The binder covers a mixed surface on its target, a DUF2442 domain-containing protein from Caldilineaceae: acidic side chains beside a stretch of aromatic and nonpolar residues, plus a loop carrying a histidine. The structures and binding effects described here are computed rather than measured, so they may be mistaken.

Target sequence: MDRLLHPSSADIAGGYHTADPLTWPPEFVLAVTAVEHVAAHRLRLTFSDGYAREIDFEPFLTSSVHPQIRQFLDLENFLDFRLEDGDLVWGEYELCFAIADLYTGQL

Starting design, a 70-residue helical minibinder: SSSSEDPEEILRKFNRLFAKDRERFLENIDELAGEVDEELLEEVEELFEEFGDTPSMREAFQEFVERVRQ

Predicted structure:
Amino acid sequence: MDRLLHPSSADIAGGYHTADPLTWPPEFVLAVTAVEHVAAHRLRLTFSDGYAREIDFEPFLTSSVHPQIRQFLDLENFLDFRLEDGDLVWGEYELCFAIADLYTGQL
Amino acid sequence: SSSSEDPEEILRKFNRLFAKDRERFLENIDELAGEVDEELLEEVEELFEEFGDTPSMREAFQEFVERVRQ
Repeated sequence: MDRLLHPSSADIAGGYHTADPLTWPPEFVLAVTAVEHVAAHRLRLTFSDGYAREIDFEPFLTSSVHPQIRQFLDLENFLDFRLEDGDLVWGEYELCFAIADLYTGQL
Repeated sequence: SSSSEDPEEILRKFNRLFAKDRERFLENIDELAGEVDEELLEEVEELFEEFGDTPSMREAFQEFVERVRQ
């Protein structure tokens, strides 16, 4: 009965699961599985391990000098994101981030 | 006329690999580097300057450049 996922792996014998990423199958791939617009340039990302994180993209966008990046300050452009093969992508890859940076929230 | 010798296409392939986890990046970056000669690399570098440069992306791009030139 897997009613509750919990990180306490020391208390359970045998083949069981935990919230610790290091215990997942070797073929597990970290990926973005869902994206929800929260407000302005804030998105909530859900990852393939079930973790969710809210990220504010505005600081990154405002700090860029590149017109190809700054176009995403326009919310219509910013909200036209997609998931492609587990990656969060805008346009033809003008804006994308390493999955590890999304996971940690450090852009 | 339909090969991967377009600098924009190379940068898009790089960006796809950059978005992956580190293991997948390393597994595939040498193949991409093999598609690029020095002349094409110079064009790709010029384009890279226009697309932005998170610290992570800059580091990964330097790795790519080194592999093209090795």

The binder's first helix and the following loop meet target E84, D85, D87 and the stretch from Y93 to I99. Binder residues 50 to 56 form a second patch, against target F60, H66, Q68 and D101. Each round makes two replacements in the working design, the best binder so far.

Round 1 tries R16P and G52L, and the predicted effect is strongly negative. R16, in the first helix, forms a salt bridge with target E84 and rests against Y93, while loop residue G52 hydrogen-bonds through its backbone to target H66. The variant cannot be placed reliably. Proline may disrupt the helix, and leucine may strain the loop.

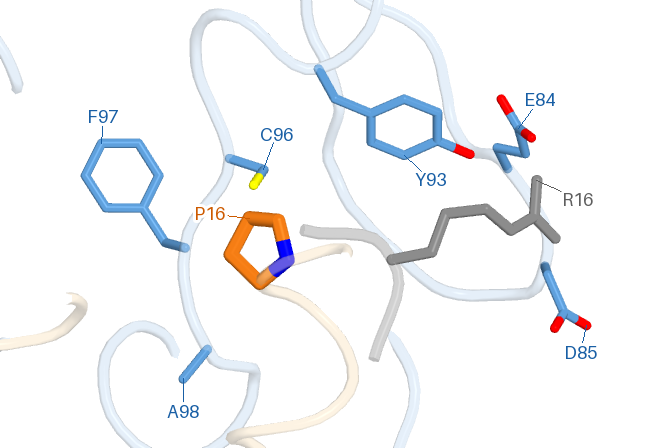
R16P overlaid on the earlier pose near target E84 and Y93, with the old side chain gray, the new one orange and target residues blue. In every panel, a dashed line is a polar contact in that particular model; some don't hold up in repeat predictions, and the text doesn't count them.

Round 2 pairs R16Y with E49Y, giving a far poorer predicted binder with no dependable pose. Tyrosine cannot reproduce arginine's salt bridge to target E84. E49, in the third helix, only grazes target H66 beforehand, but a bulky ring there could also contribute.

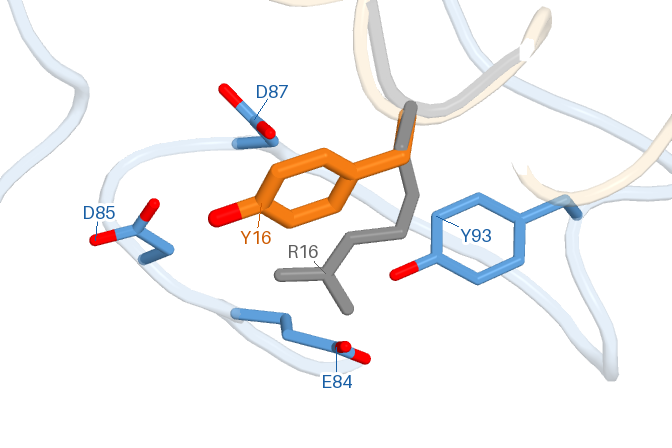
R16Y overlaid on the earlier pose beside target E84 and Y93.

With N15L and A19L in round 3, predicted affinity is lower. In the first helix, N15 hydrogen-bonds to the backbone of target Y93 and lies against C96, whereas leucine merely brushes both. L19 retains alanine's contact with target D87 and backbone bond to I99, and adds Y93, C96 and F97. The extra packing may not repay the lost hydrogen bond.

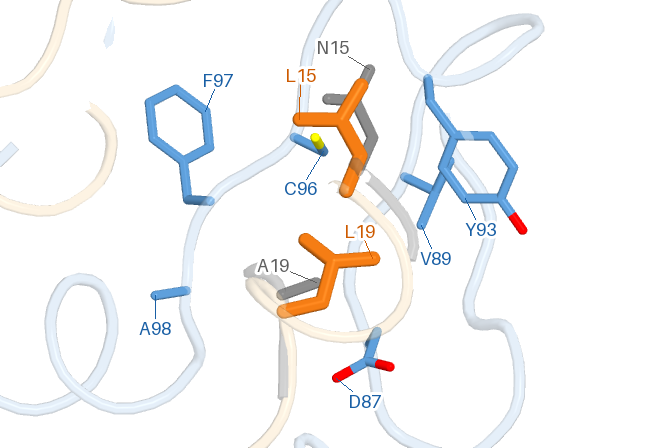
N15L and A19L among target D87, Y93, C96 and F97.

Round 4 brings A19K and E49N, and predicted affinity falls sharply. A19 sits against target D87, so lysine might seem a natural partner, yet no convincing complex emerges. Its long, charged side chain may fit poorly so near the target backbone, though the change beside target H66 could also matter.

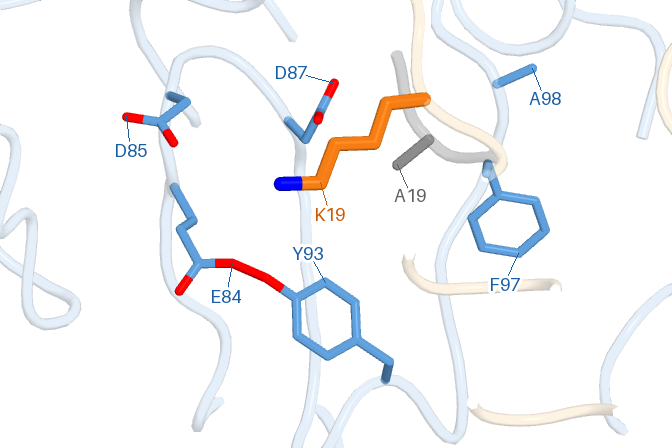
A19K near target D85, D87 and Y93.

Round 5's K20L and F51Y are far inferior by the score, leaving the pose uncertain. Both sit in loops: K20 makes a salt bridge to target D87 and hydrogen-bonds to the D85 backbone, and F51 leans on target Q68. The lost charge, the added hydroxyl or both could be responsible.

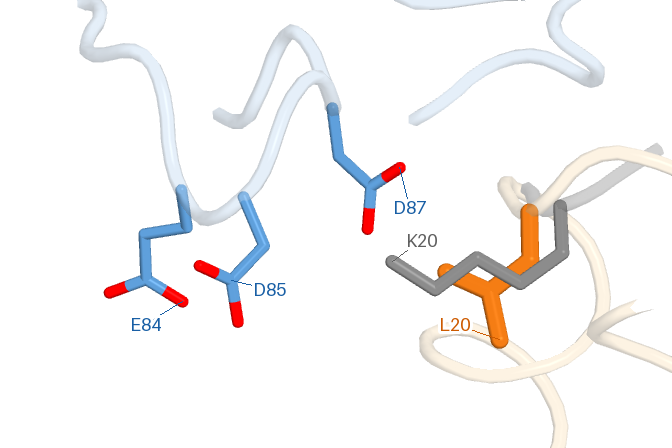
K20L beside target E84, D85 and D87.

In round 6, K20F and E49A have a large negative predicted effect, again without a trustworthy pose. Alanine shortens a side chain that hardly reaches target H66, while phenylalanine puts an uncharged ring where lysine pairs with target D87, plausibly a poor match for that acidic patch.

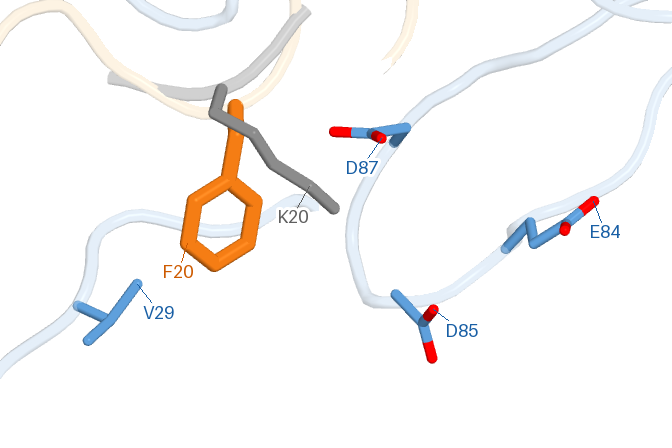
K20F near target V29, E84, D85 and D87.

Round 7 combines R16Y with E49H and yields a poorer predicted binder. Y16 still meets target Y93 but loses the E84 salt bridge, and H49 finds no lasting partner. The binder shifts, gaining backbone bonds to target S64 and V65 while losing the one to I99 and its F18 contact with target F97. The setback is milder than in round 2, so the residue at binder position 49 evidently matters too.

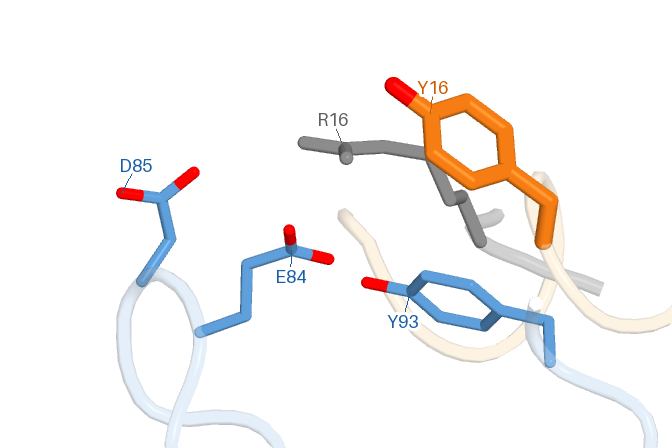
R16Y alongside target E84, D85 and Y93.

Round 8 tests N15V and A19G, and predicted affinity is much lower. No reliable pose remains. Valine lacks the amide suited to bonding with the backbone of target Y93, and glycine removes the methyl group beside target D87. Both are also poor helix formers, which may loosen this part of the binder.

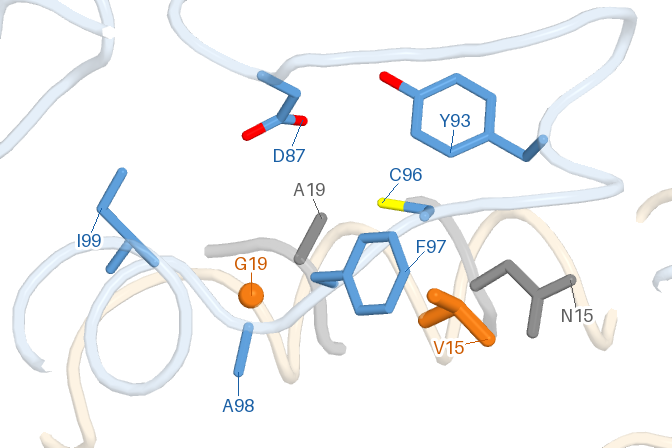
N15V and A19G near target D87, Y93, C96 and I99.

For E50M and S56N in round 9, the predicted effect is negative. At the end of the third helix, M50 gives up a backbone hydrogen bond to target H66 and only skims H66 and Q68. N56, in the fourth helix, preserves the bond to target D101. Binder N15 also slips off target C96, so several small losses may add up.

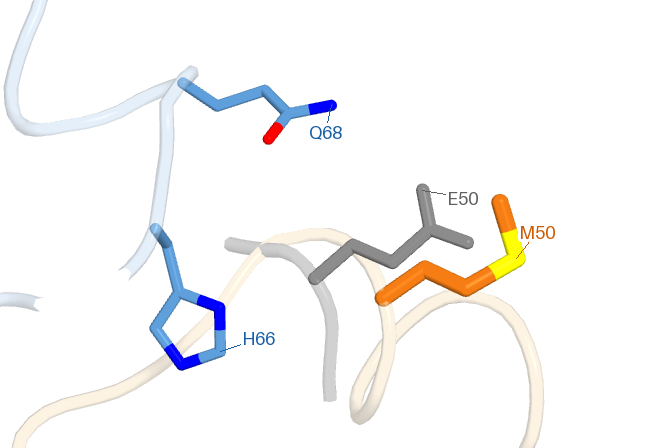
E50M next to target H66 and Q68.

Round 10's A19V and K20L leave predicted affinity about the same. V19 touches target D87 and C96 but loses the backbone bond to I99, and L20 retains none of lysine's contacts. A shifted pose may compensate, bringing binder R12, L47 and E50 to target E94, H66 and S64, respectively. The starting sequence remains the working design.

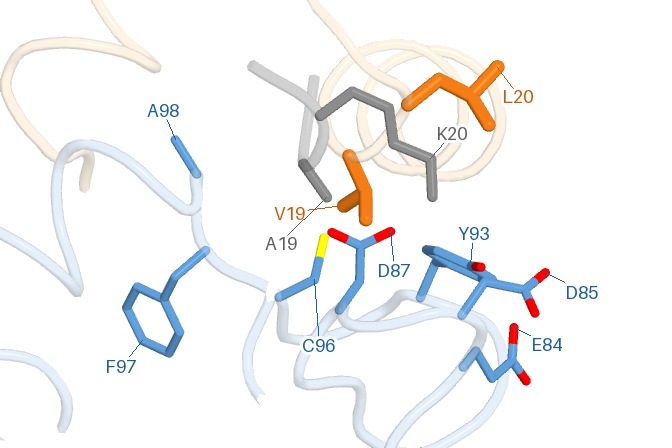
A19V and K20L near target D85, D87 and C96.

Round 11 introduces S56T and Q62D in the fourth helix, and the predicted effect is positive. Threonine keeps serine's hydrogen bond to target D101 and also nestles against it, presumably using its extra methyl group. Position 62 has no stable target contact before or after, though an indirect contribution is possible. Both replacements enter the working design.

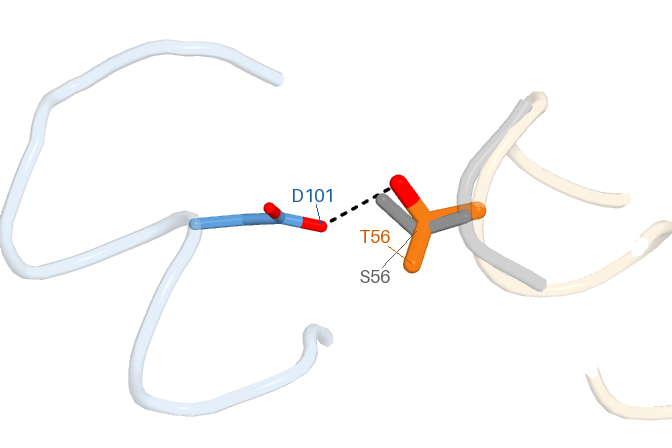
S56T beside target D101.

In round 12, F18N and E50R make a much poorer predicted binder that cannot be positioned with confidence. F18, in the first helix, lies against target F97 and A98, a nonpolar surface that probably suits asparagine badly. E50 now scarcely touches target H66, but its charge reversal may share the blame.

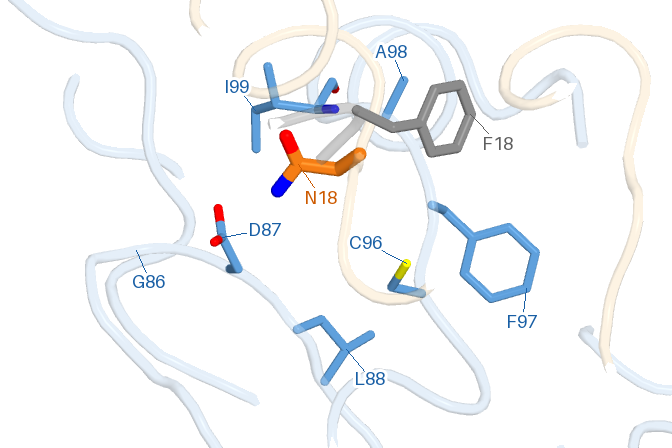
F18N overlaid on the earlier pose near target F97 and A98.

Round 13 changes a loop with F51M and T54S, and predicted affinity is higher. Position 51 moves from target Q68 to E94, perhaps because flexible methionine settles where a rigid ring cannot. The smaller S54 eases off target F60, only brushing it and D101. Neither can be credited alone, and both are carried forward.

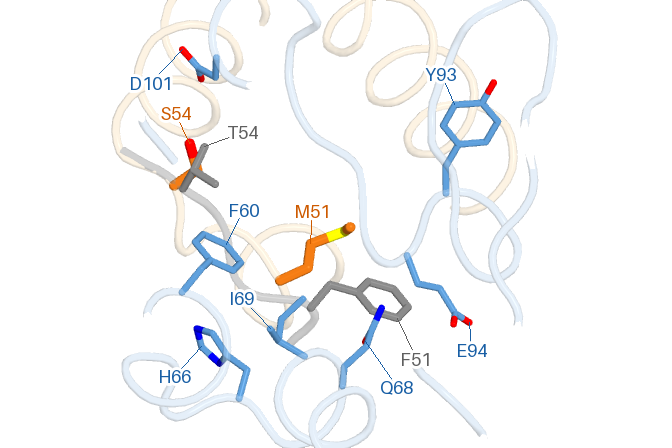
F51M and T54S among target F60, Q68, E94 and D101.

Round 14's R16W and R24A are far inferior by the score, with no credible pose. In the working design, R16 rests on target Y93, and R24, in the second helix, lightly touches target P26, F28 and V29. Removing two positive charges may weaken attraction to this acidic target, and tryptophan may be too bulky.

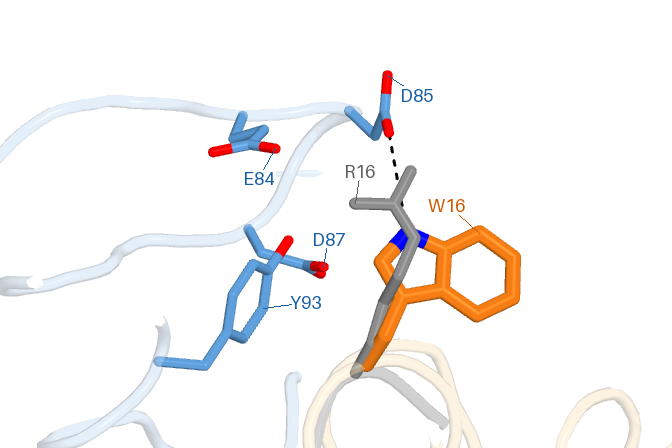
R16W near target E84, D85, D87 and Y93.

With N15I and D53E in round 15, the predicted effect is strongly negative and the pose unresolved. Isoleucine's side chain cannot hydrogen-bond to target Y93. Loop residue D53 by now touches target F60 and S64 and hydrogen-bonds to S64 and H66. Glutamate keeps the charge, but its extra carbon could spoil that geometry.

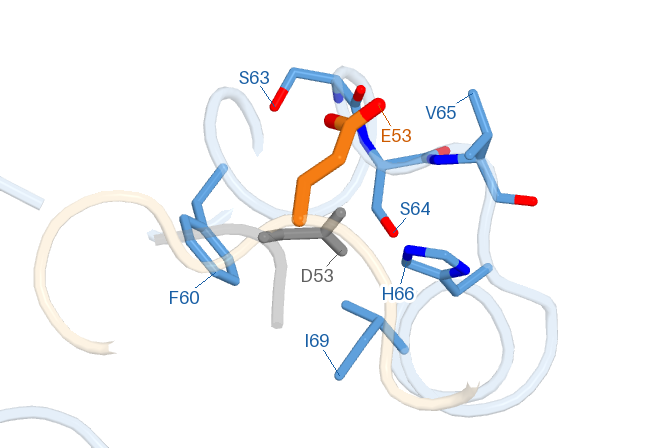
D53E overlaid on the earlier pose near target F60, S64 and H66.

Round 16 tries K13R and E23Q, producing a better predicted binder. Position 13 has no steady target partner either way. Q23, in the second helix, gains a contact with target P21, while binder D21 reaches target W24 and binder R22 reaches target P21. Dropping a negative charge may let this edge approach more closely. Both replacements are kept.

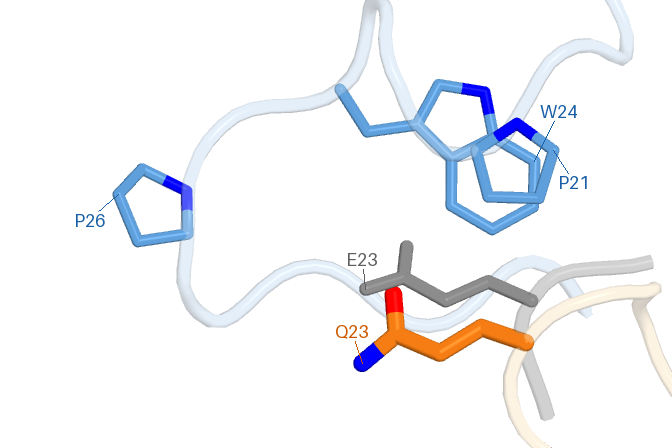
E23Q beside target P21, W24 and P26.

In round 17, S2P and G34A have an essentially neutral predicted effect. Neither position, one near the chain's start and one in the second helix, engages the target before or after. Binder R22 loses its contact with target P21 at no evident cost, and the working design stays unchanged.

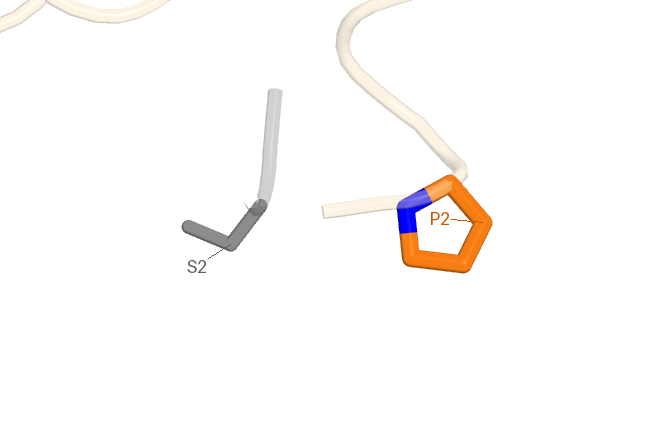
S2P with the old binder overlaid on the new pose and no target residue close enough to draw.

Round 18 pairs F18A with D21S, and predicted affinity is lower. A18 loses target F97 and hardly reaches A98, while loop residue S21 lets go of target P21 and W24. The binder shifts, gaining backbone bonds to target S64 and V65 but losing one to H66. The smaller side chains probably leave too little packing to hold the earlier pose.

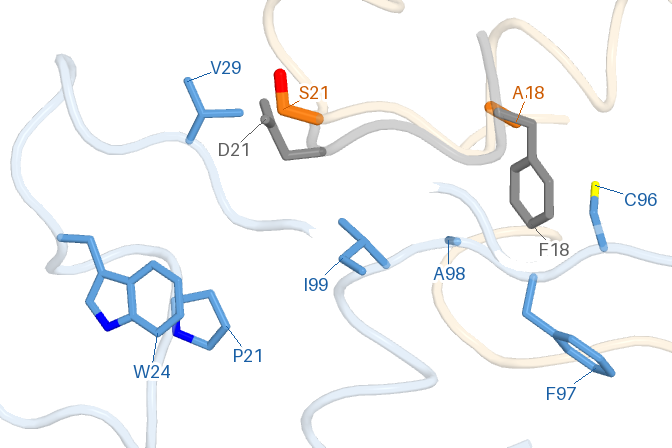
F18A and D21S near target P21, W24, F97 and A98.

The best design overall comes from round 16 and carries K13R, E23Q, F51M, T54S, S56T and Q62D. It is a far better predicted binder than the start, with a confidently modelled interface.

Final sequence: SSSSEDPEEILRRFNRLFAKDRQRFLENIDELAGEVDEELLEEVEELFEEMGDSPTMREAFDEFVERVRQ

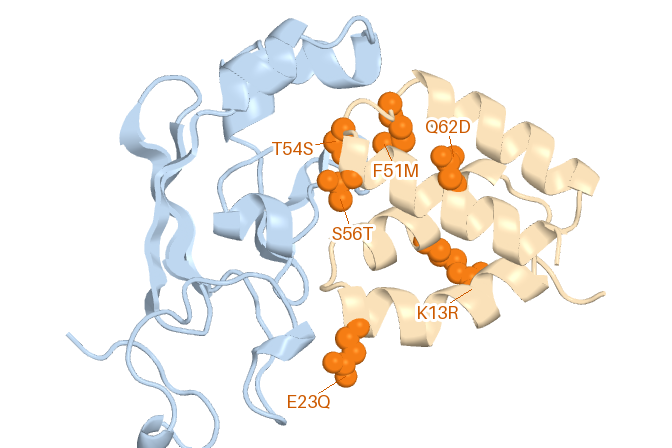
The final complex, with the target pale blue, the binder pale orange and side chains that differ from the start as orange spheres.

For this target, the predictions favor a first helix offering a hydrogen-bonding asparagine at 15 for the backbone of target Y93, an aromatic ring at 18 for target F97 and A98, and a compact residue at 19, where alanine allows a backbone bond to target I99. Positive charges at binder 16 and 20 complement target E84, D85 and D87, although K20L is tolerated alongside A19V. Binder residues 21 to 24, including a neutral glutamine at 23, extend the interface over target P21, W24 and V29.

In the second patch, the predictions favor flexible methionine at 51 against target E94, short aspartate at 53 for target S64 and H66, and threonine at 56 for target D101. They disfavor designs with nonpolar residues at 15, proline or aromatics at 16, small or polar residues at 18, and glycine or lysine at 19. Because every replacement is tested with a partner, these single-position preferences remain inferences.